# Fitting a minibinder to a DUF3168 protein

A broad protein face poses a mixed chemical problem. On this DUF3168 domain-containing protein from Hyphomicrobiales, greasy side chains lie among acids, bases and exposed backbone, and a partner has to cover the grease without stranding the polar groups. All structures and binding effects here were computed, and none was measured.

The target: MSSDPSLALQAAFLHAIVDGAPAVAGRVYDTPPASAVFPYVTIGEIQVNADLADCYGGSESFVDVHVWSRAVGFPEAKRIADGIRDALHDVELTLEDHSLGLLHFRDARTLRDPDGVTNHIAMTFRALTQPA

The starting 76-residue minibinder: MSRRLAFLLQVYLAYRYGRIPYRRPYTPYTPNGYDPNGYDPNYYDEDYEPGDDDSPDAYLRLILDSIERLIRRLLA

Here is the predicted structure of the unmutated complex.
């Protein structure tokens, strides 16, 4: 039976990001509402690589976290991303039904969307987990 | 022994001495429709901060670094 860590990771990330990015005022979503107020954060795709399960009973996951801002320039989005990175990188998060062995910031991409006004930082984190 | 330390040691030993399954390469995020070879010029790509190489050696190094940091915290 595969023990998919995706829901546990998403819940733990949501709680940590709310604390680490106070400027978004709790606006952390899976799917943002149509009327979402900027700045906000979305927790995006979680890619689970279970190929390692036979060796140690765990998974490698990549979790995307997106910062959305409409301030002039990138400073607001970058400050929010820094707070998220500090709240997650190498931090021991409590997961439901899973143990977290490793959580690392993997990479980030800073973009301005085609509308010319929306700033977007896409961050990816790598997590190693095993079922509890 | 810390459960986290035991887990990381198990992963390390599986990779260092075990039959390591092939892992697909990590693909960095790109926005929908973004194509670096000729895509929508309206996207302004300000910065990309790359992470570690995904080779088996890089993965082992990542695990060892995590083990080292955990041991240092336990000994502090």
């Amino acid at each position: 039976m595969s023990s998919d860590p995706s829901l546990a990771l998403q819940a733990a990330f949501l709680h940590a990001i709310v604390d680490g990015a106070p400027a978004v005022a709790g606006r952390v979503y899976d799917t943002p509402p149509a009327s979402a107020v900027f700045p906000y954060v979305t927790i995006g795709e979680i890619q689970v690589n279970a190929d390692l399960a036979d060796c140690y009973g765990g998974s490698e996951s990549f979790v995307d976290v997106h910062v959305w801002s409409r301030a002039v320039g990138f400073p607001e989005a970058k400050r929010i991303a820094d707070g998220i990175r500090d709240a997650l990188h190498d931090v021991e998060l409590t997961l439901e039904d899973h143990s977290l062995g490793l959580l690392h910031f993997r990479d980030a991409r800073t973009l301005r969307d085609p509308d010319g006004v929306t700033n977007h930082i896409a961050m990816t984190f790598r997590a190693l987990t095993q079922p509890a | 022994m810390s459960r986290r330390l035991a887990f990381l040691l198990q992963v390390y030993l599986a990779y260092r001495y075990g039959r390591i399954p092939y892992r697909r390469p990590y693909t960095p995020y790109t926005p929908n429709g973004y194509d670096p070879n000729g895509y929508d010029p309206n996207y302004y790509d300000e910065d990309y901060e790359p992470g570690d190489d995904d080779s088996p050696d890089a993965y082992l190094r990542l695990i060892l670094d995590s083990i080292e940091r955990l041991i240092r915290r336990l000994l502090a």

Each round applied a few swaps to the running best binder, initially this one.

## The first helix and the strand

Round 1 tried Q10F/D47S. The binder's Gln10 had rested on target Tyr56, while its Asp47 formed a salt bridge with target Lys78 and a backbone hydrogen bond with Thr110. Predicted affinity fell sharply, and no reliable pose emerged. Serine cannot form that salt bridge, though the bulky phenylalanine may also have mattered.

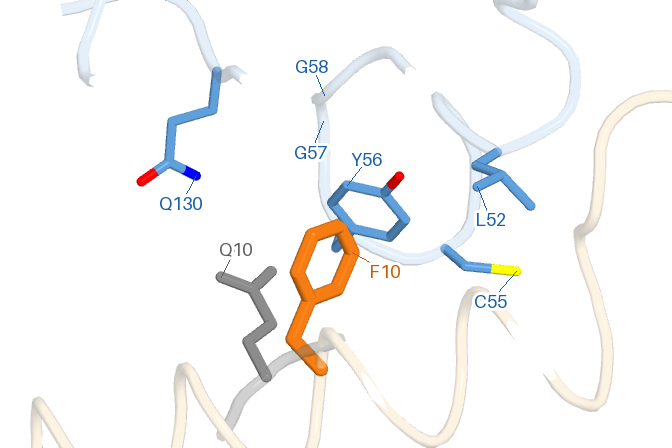
Q10F laid onto the earlier pose near target Cys55 and Tyr56, with the old side chain gray, the new one orange and target residues blue. The close-ups each come from a single predicted structure, whose polar contacts are dashed; some don't hold up in repeat predictions, and the text doesn't count them.

Round 2 brought F7Y/R73A. The binder's Phe7 had nestled among target Tyr56, Gly101, Leu128, Thr129 and Gln130; its Arg73 had no lasting contact. With these in place, predicted binding was far worse and the placement uncertain. Perhaps the ring's niche had no room for a hydroxyl.

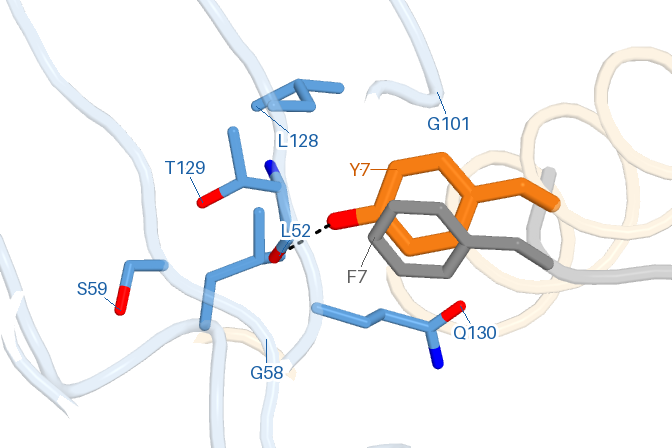
F7Y near target Gly101, Leu128 and Gln130.

In round 3, L8A/R24L changed a leucine lying against target Gly101 and a loop arginine with no regular partner. The model suggested much lower affinity and could not settle on a pose. Glycine leaves backbone exposed, and alanine may have been too short to cover it.

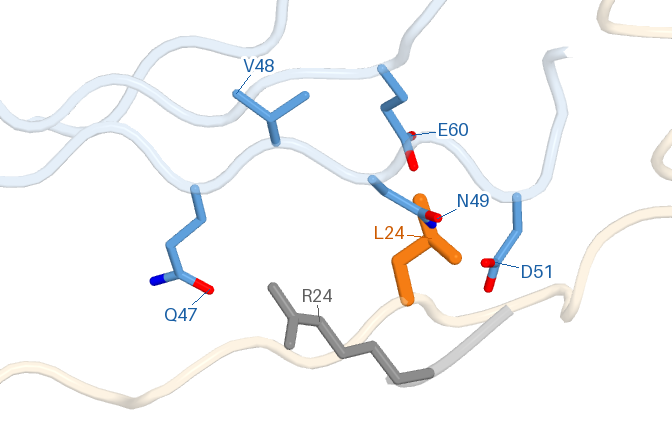
R24L laid onto the earlier pose near target Asn49, Asp51 and Glu60.

Round 4 combined L8S/Y48K/L70N. On the binder, Leu8 had covered target Gly101, Tyr48 had hydrogen-bonded to target Asp107 and leaned on Arg109, and Leu70 had grazed target Glu92. This variant badly underperformed in predicted binding, with no dependable pose. Losing so much nonpolar surface could have harmed the interface or the fold.

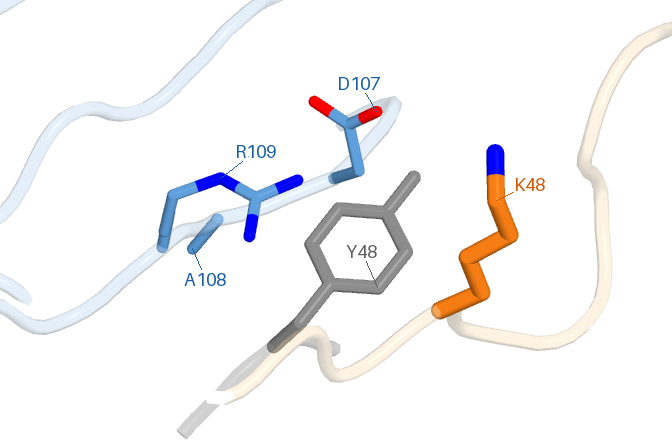
Y48K laid onto the earlier pose beside target Asp107 and Arg109.

Round 5 tested R4I/Y44F/Y48K. Besides the strand's Tyr48, this replaced binder Arg4, salt-bridged to target Asp90 and Glu92, and binder Tyr44, which lay against target Phe74 and Arg112. Computed affinity dropped steeply, leaving the pose unresolved. Isoleucine cannot pair with acids, and lysine may have been unwelcome beside target Arg109.

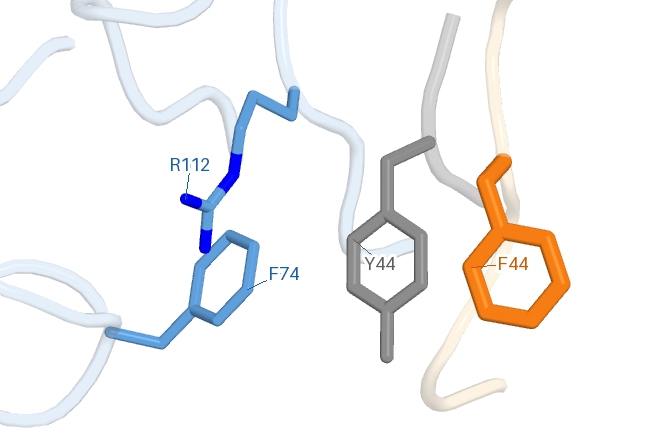
Y44F beside target Phe74 and Arg112.

Round 6's F7S/E49G removed the ring near target Leu128 and a glutamate that bridged to target Arg85 and paired backbones with Ala108. The target was engaged less well in the prediction, with no trustworthy placement. Both swaps stripped away contacting side chains, and glycine probably loosened the strand.

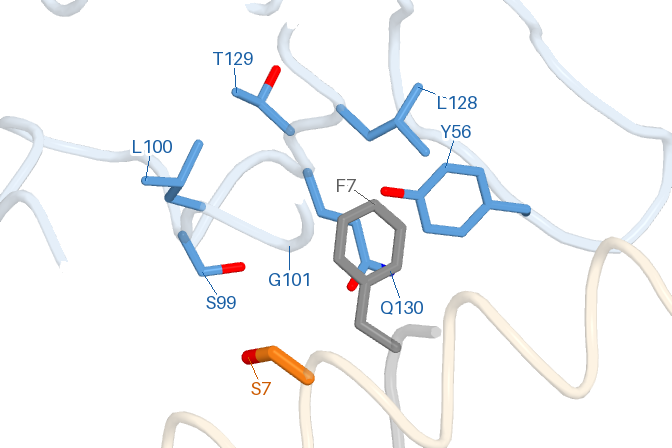
F7S near target Tyr56, Gly101 and Leu128.

## The long loop and its neighbors

Round 7 made Y29F/R73I. The binder's Tyr29 had sat against target His66, His120 and Ala122, whereas its Arg73 held nothing steadily. The model put affinity far lower and gave no firm pose. The earlier contacts do not explain this, since phenylalanine keeps the ring.

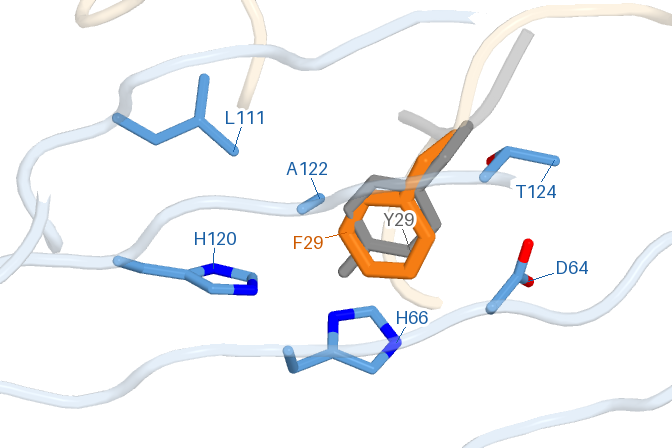
Y29F near target His66, His120 and Ala122.

Round 8 paired R4H/F7L, altering the arginine at the target's Asp90 and Glu92 and the ring beside its Gly101. The variant fell far short in predicted binding, without a convincing pose. Histidine is shorter than arginine and mostly neutral, while leucine lacks a flat face, so either may have fitted poorly.

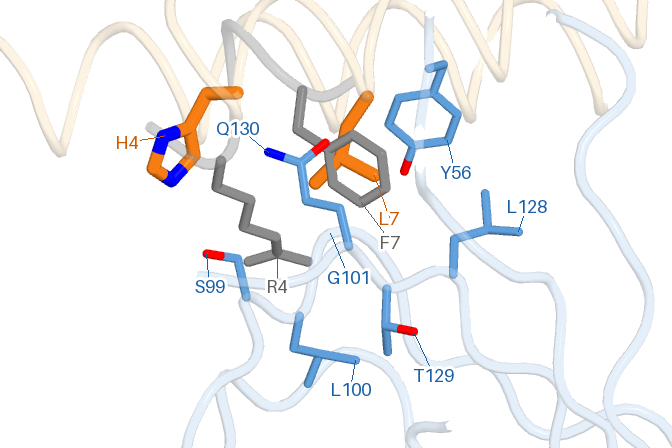
R4H/F7L near target Tyr56, Gly101 and Leu128.

In round 9, R4S/P21F/D47V replaced that same arginine, a loop proline without steady contacts, and the partner of target Lys78. Expected affinity plunged, and the binder could not be placed reliably. Giving up salt bridges at separate sites was a plausible cause.

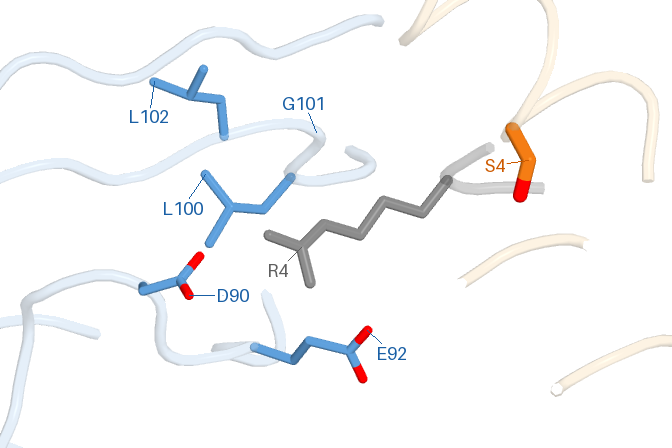
R4S laid onto the earlier pose near target Asp90, Glu92 and Gly101.

Round 10 introduced Q10L/Y43M, where the glutamine had touched target Tyr56 and the tyrosine had touched target Asp113 and Pro114. With both in place, modelled binding was much poorer and the pose doubtful. Aromatic rings stack well on proline, an arrangement methionine may not have matched.

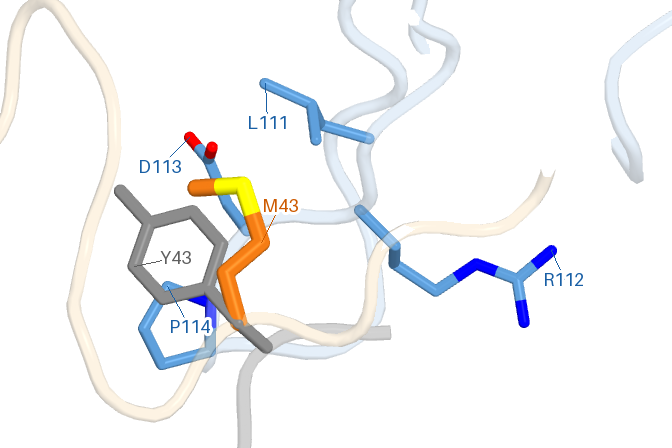
Y43M beside target Asp113 and Pro114.

Round 11 tried F7Y/D47T, revisiting the ring near target Leu128 and the acid facing target Lys78. The model suggested far weaker affinity, again with no secure pose. The added hydroxyl and the missing charge were both suspects. None of these variants had been carried forward.

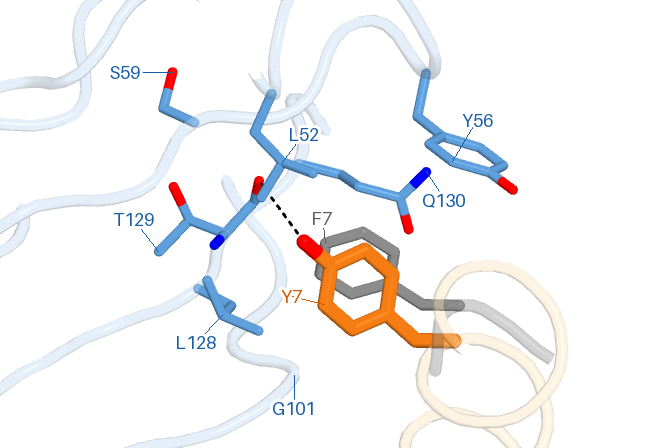
F7Y among target Tyr56, Gly101 and Leu128.

## The second helix

Round 12 applied D52E/S66K. The binder's Asp52 had no stable partner, and its Ser66 only brushed target Leu102 and His104. This variant outperformed the running best in predicted binding and replaced it. Binder Lys66 reached target Asp90 and Glu92, its hydrocarbon stem lying on Leu102, while binder Glu52 merely skimmed target His89 and Phe105. The new salt bridges were the likelier cause, though neither swap was tested alone.

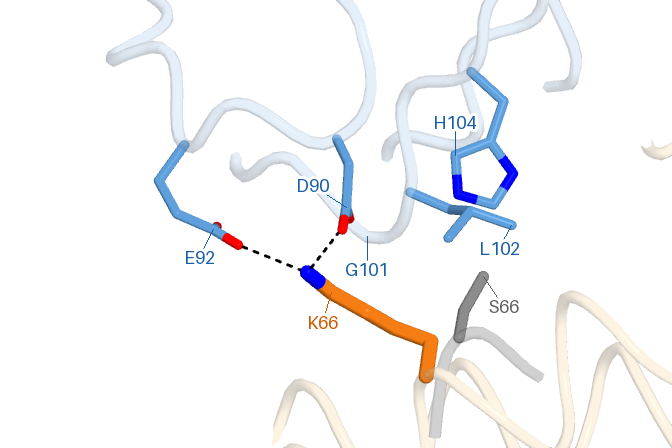
S66K near target Asp90, Glu92 and Leu102.

Round 13 added T27S/Y59F/L62V. On the binder, Thr27 had no steady contact, Tyr59 hydrogen-bonded to target Glu60 and lay on Arg126, and Leu62 met target His104. Predicted affinity rose, and all three were kept. Phe59 gave up the hydrogen bond but now touched target Leu128 as well as Arg126, Val62 met target Leu102 as well as His104, and Ser27 remained unengaged. Snugger nonpolar packing may have outweighed the lost bond.

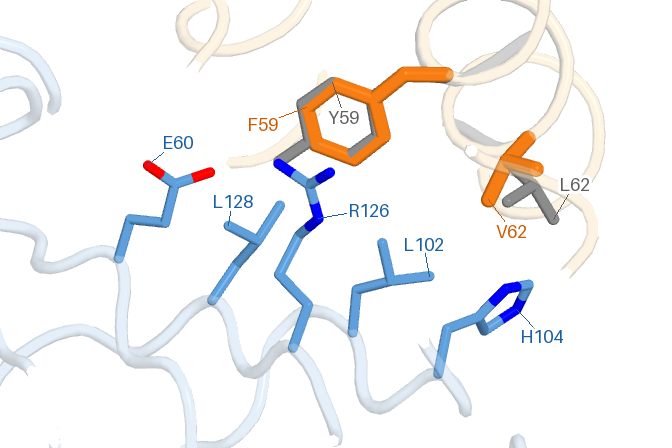
Y59F/L62V near target Leu102, His104, Arg126 and Leu128.

## Across both helices and the strand

Round 14 tested F7Q/L8Y. The binder's Phe7 by then touched target Cys55, Gly58, Gly101, Leu128, Thr129 and Gln130, and its Leu8 still covered target Gly101. The target was engaged far less well in the model. Tyr8 hydrogen-bonded to the backbone of target Gly101, but Gln7 met only target Tyr56 and Gln130, and binder Arg4 lost its hold on that glycine. The new bond apparently could not repay the lost packing.

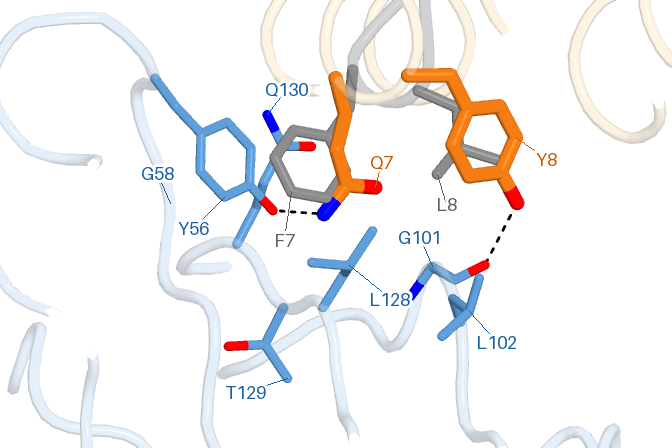
F7Q/L8Y near target Tyr56, Gly101 and Gln130.

Round 15 brought R3P/D47E. The binder's Arg3 had hydrogen-bonded to target Ser99 and the Pro131 backbone and leaned on Gln130; its Asp47 still held target Lys78 and Thr110. The model suggested higher affinity, making this the running best. Pro3 just grazed target Gln130, Glu47 preserved the salt bridge and backbone bond, and binder Glu46 gained contact with target Leu111. Unlike serine, valine and threonine, glutamate kept the charge, and its reach may have eased the fit. Proline might also have steadied the start of the helix.

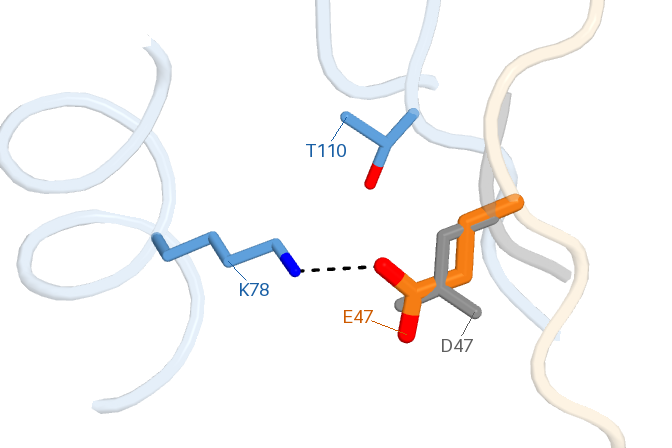
D47E beside target Lys78 and Thr110.

Round 16's P3R/K66E replaced the proline near target Gln130 and the lysine bridging target Asp90 and Glu92. The variant underperformed in predicted binding and was dropped. Arg3 regained its bond to the target's Pro131 backbone, and Glu66 still lay on target Leu102 but brought negative charge close to both acids. Repulsion was the likely cost, although the reversal at position 3 could have contributed.

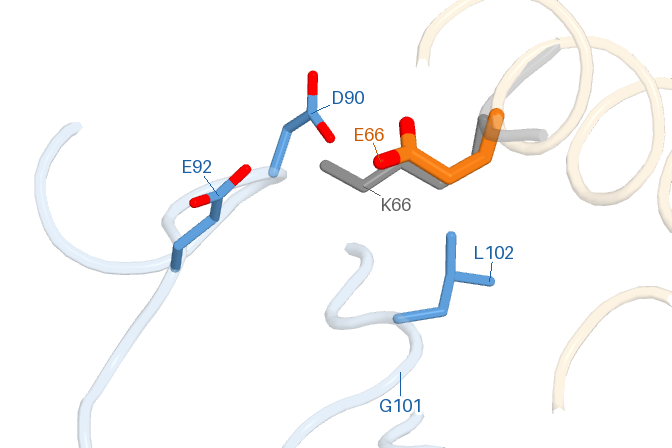
K66E near target Asp90, Glu92 and Leu102.

## Along the loop

Round 17 made R23F/P31D. The binder's Arg23 had bridged to target Asp51 and rested on Phe62, while its Pro31 lightly touched target Arg109. Computed affinity fell. Phe23 lay against target Asn49 and Phe62, and Asp31 found no lasting partner. The ring probably could not make up for the salt bridge, and losing proline may have slackened the loop.

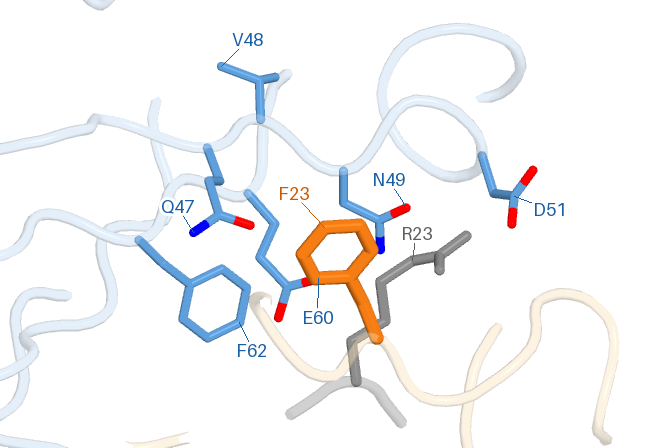
R23F near target Asn49, Asp51 and Phe62.

Round 18 tried N32D/N37E, at loop positions with no steady hold on the target. With these in place, predicted binding was about the same, and the running best stayed. Neither acid found a partner, which probably explains the indifference.

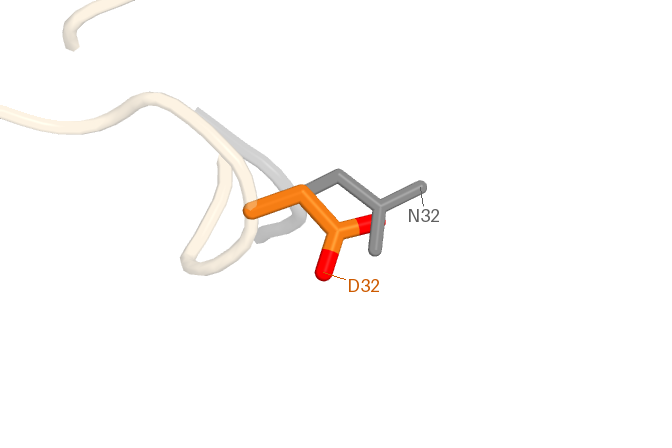
N32D, with no target residue close enough to draw.

## What this target wants

The overall best came from round 15 and carried R3P/T27S/D47E/D52E/Y59F/L62V/S66K. Its modelled interface was confident, and its predicted binding far better than the starting design's.

Its sequence: MSPRLAFLLQVYLAYRYGRIPYRRPYSPYTPNGYDPNGYDPNYYDEEYEPGEDDSPDAFLRVILDKIERLIRRLLA

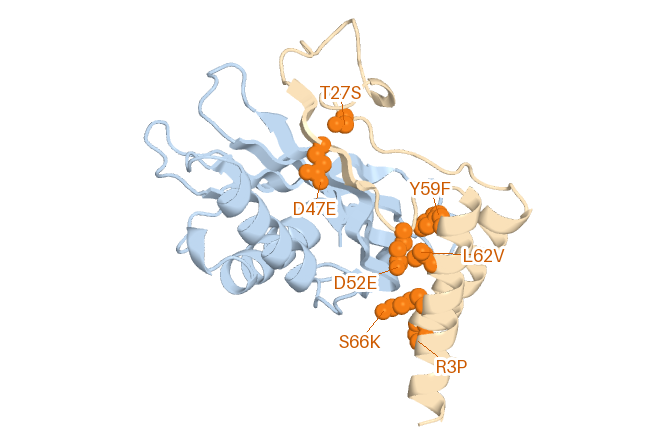
The whole final complex, with the target pale blue, the binder pale orange and side chains changed from the start as orange spheres.

Swaps always came in groups, so individual preferences remain inferences. The predictions favor positive side chains at binder positions 4 and 66, facing the target's Asp90 and Glu92 patch, and at 23, facing its Asp51. They favor a binder strand that pairs backbones with target Ala108 and Thr110, with acids at 45, 47 and 49 for target Arg109, Lys78 and Arg85.

For packing, they favor binder Phe7 and Leu8 over target Gly101, Phe59 against target Leu128 and Val62 against target Leu102, along with the binder's Gln10 and its tyrosines at 29, 43 and 48. They weigh against replacing binder Phe7, even with tyrosine, against neutralizing positions 4 or 47, and against an acid at 66.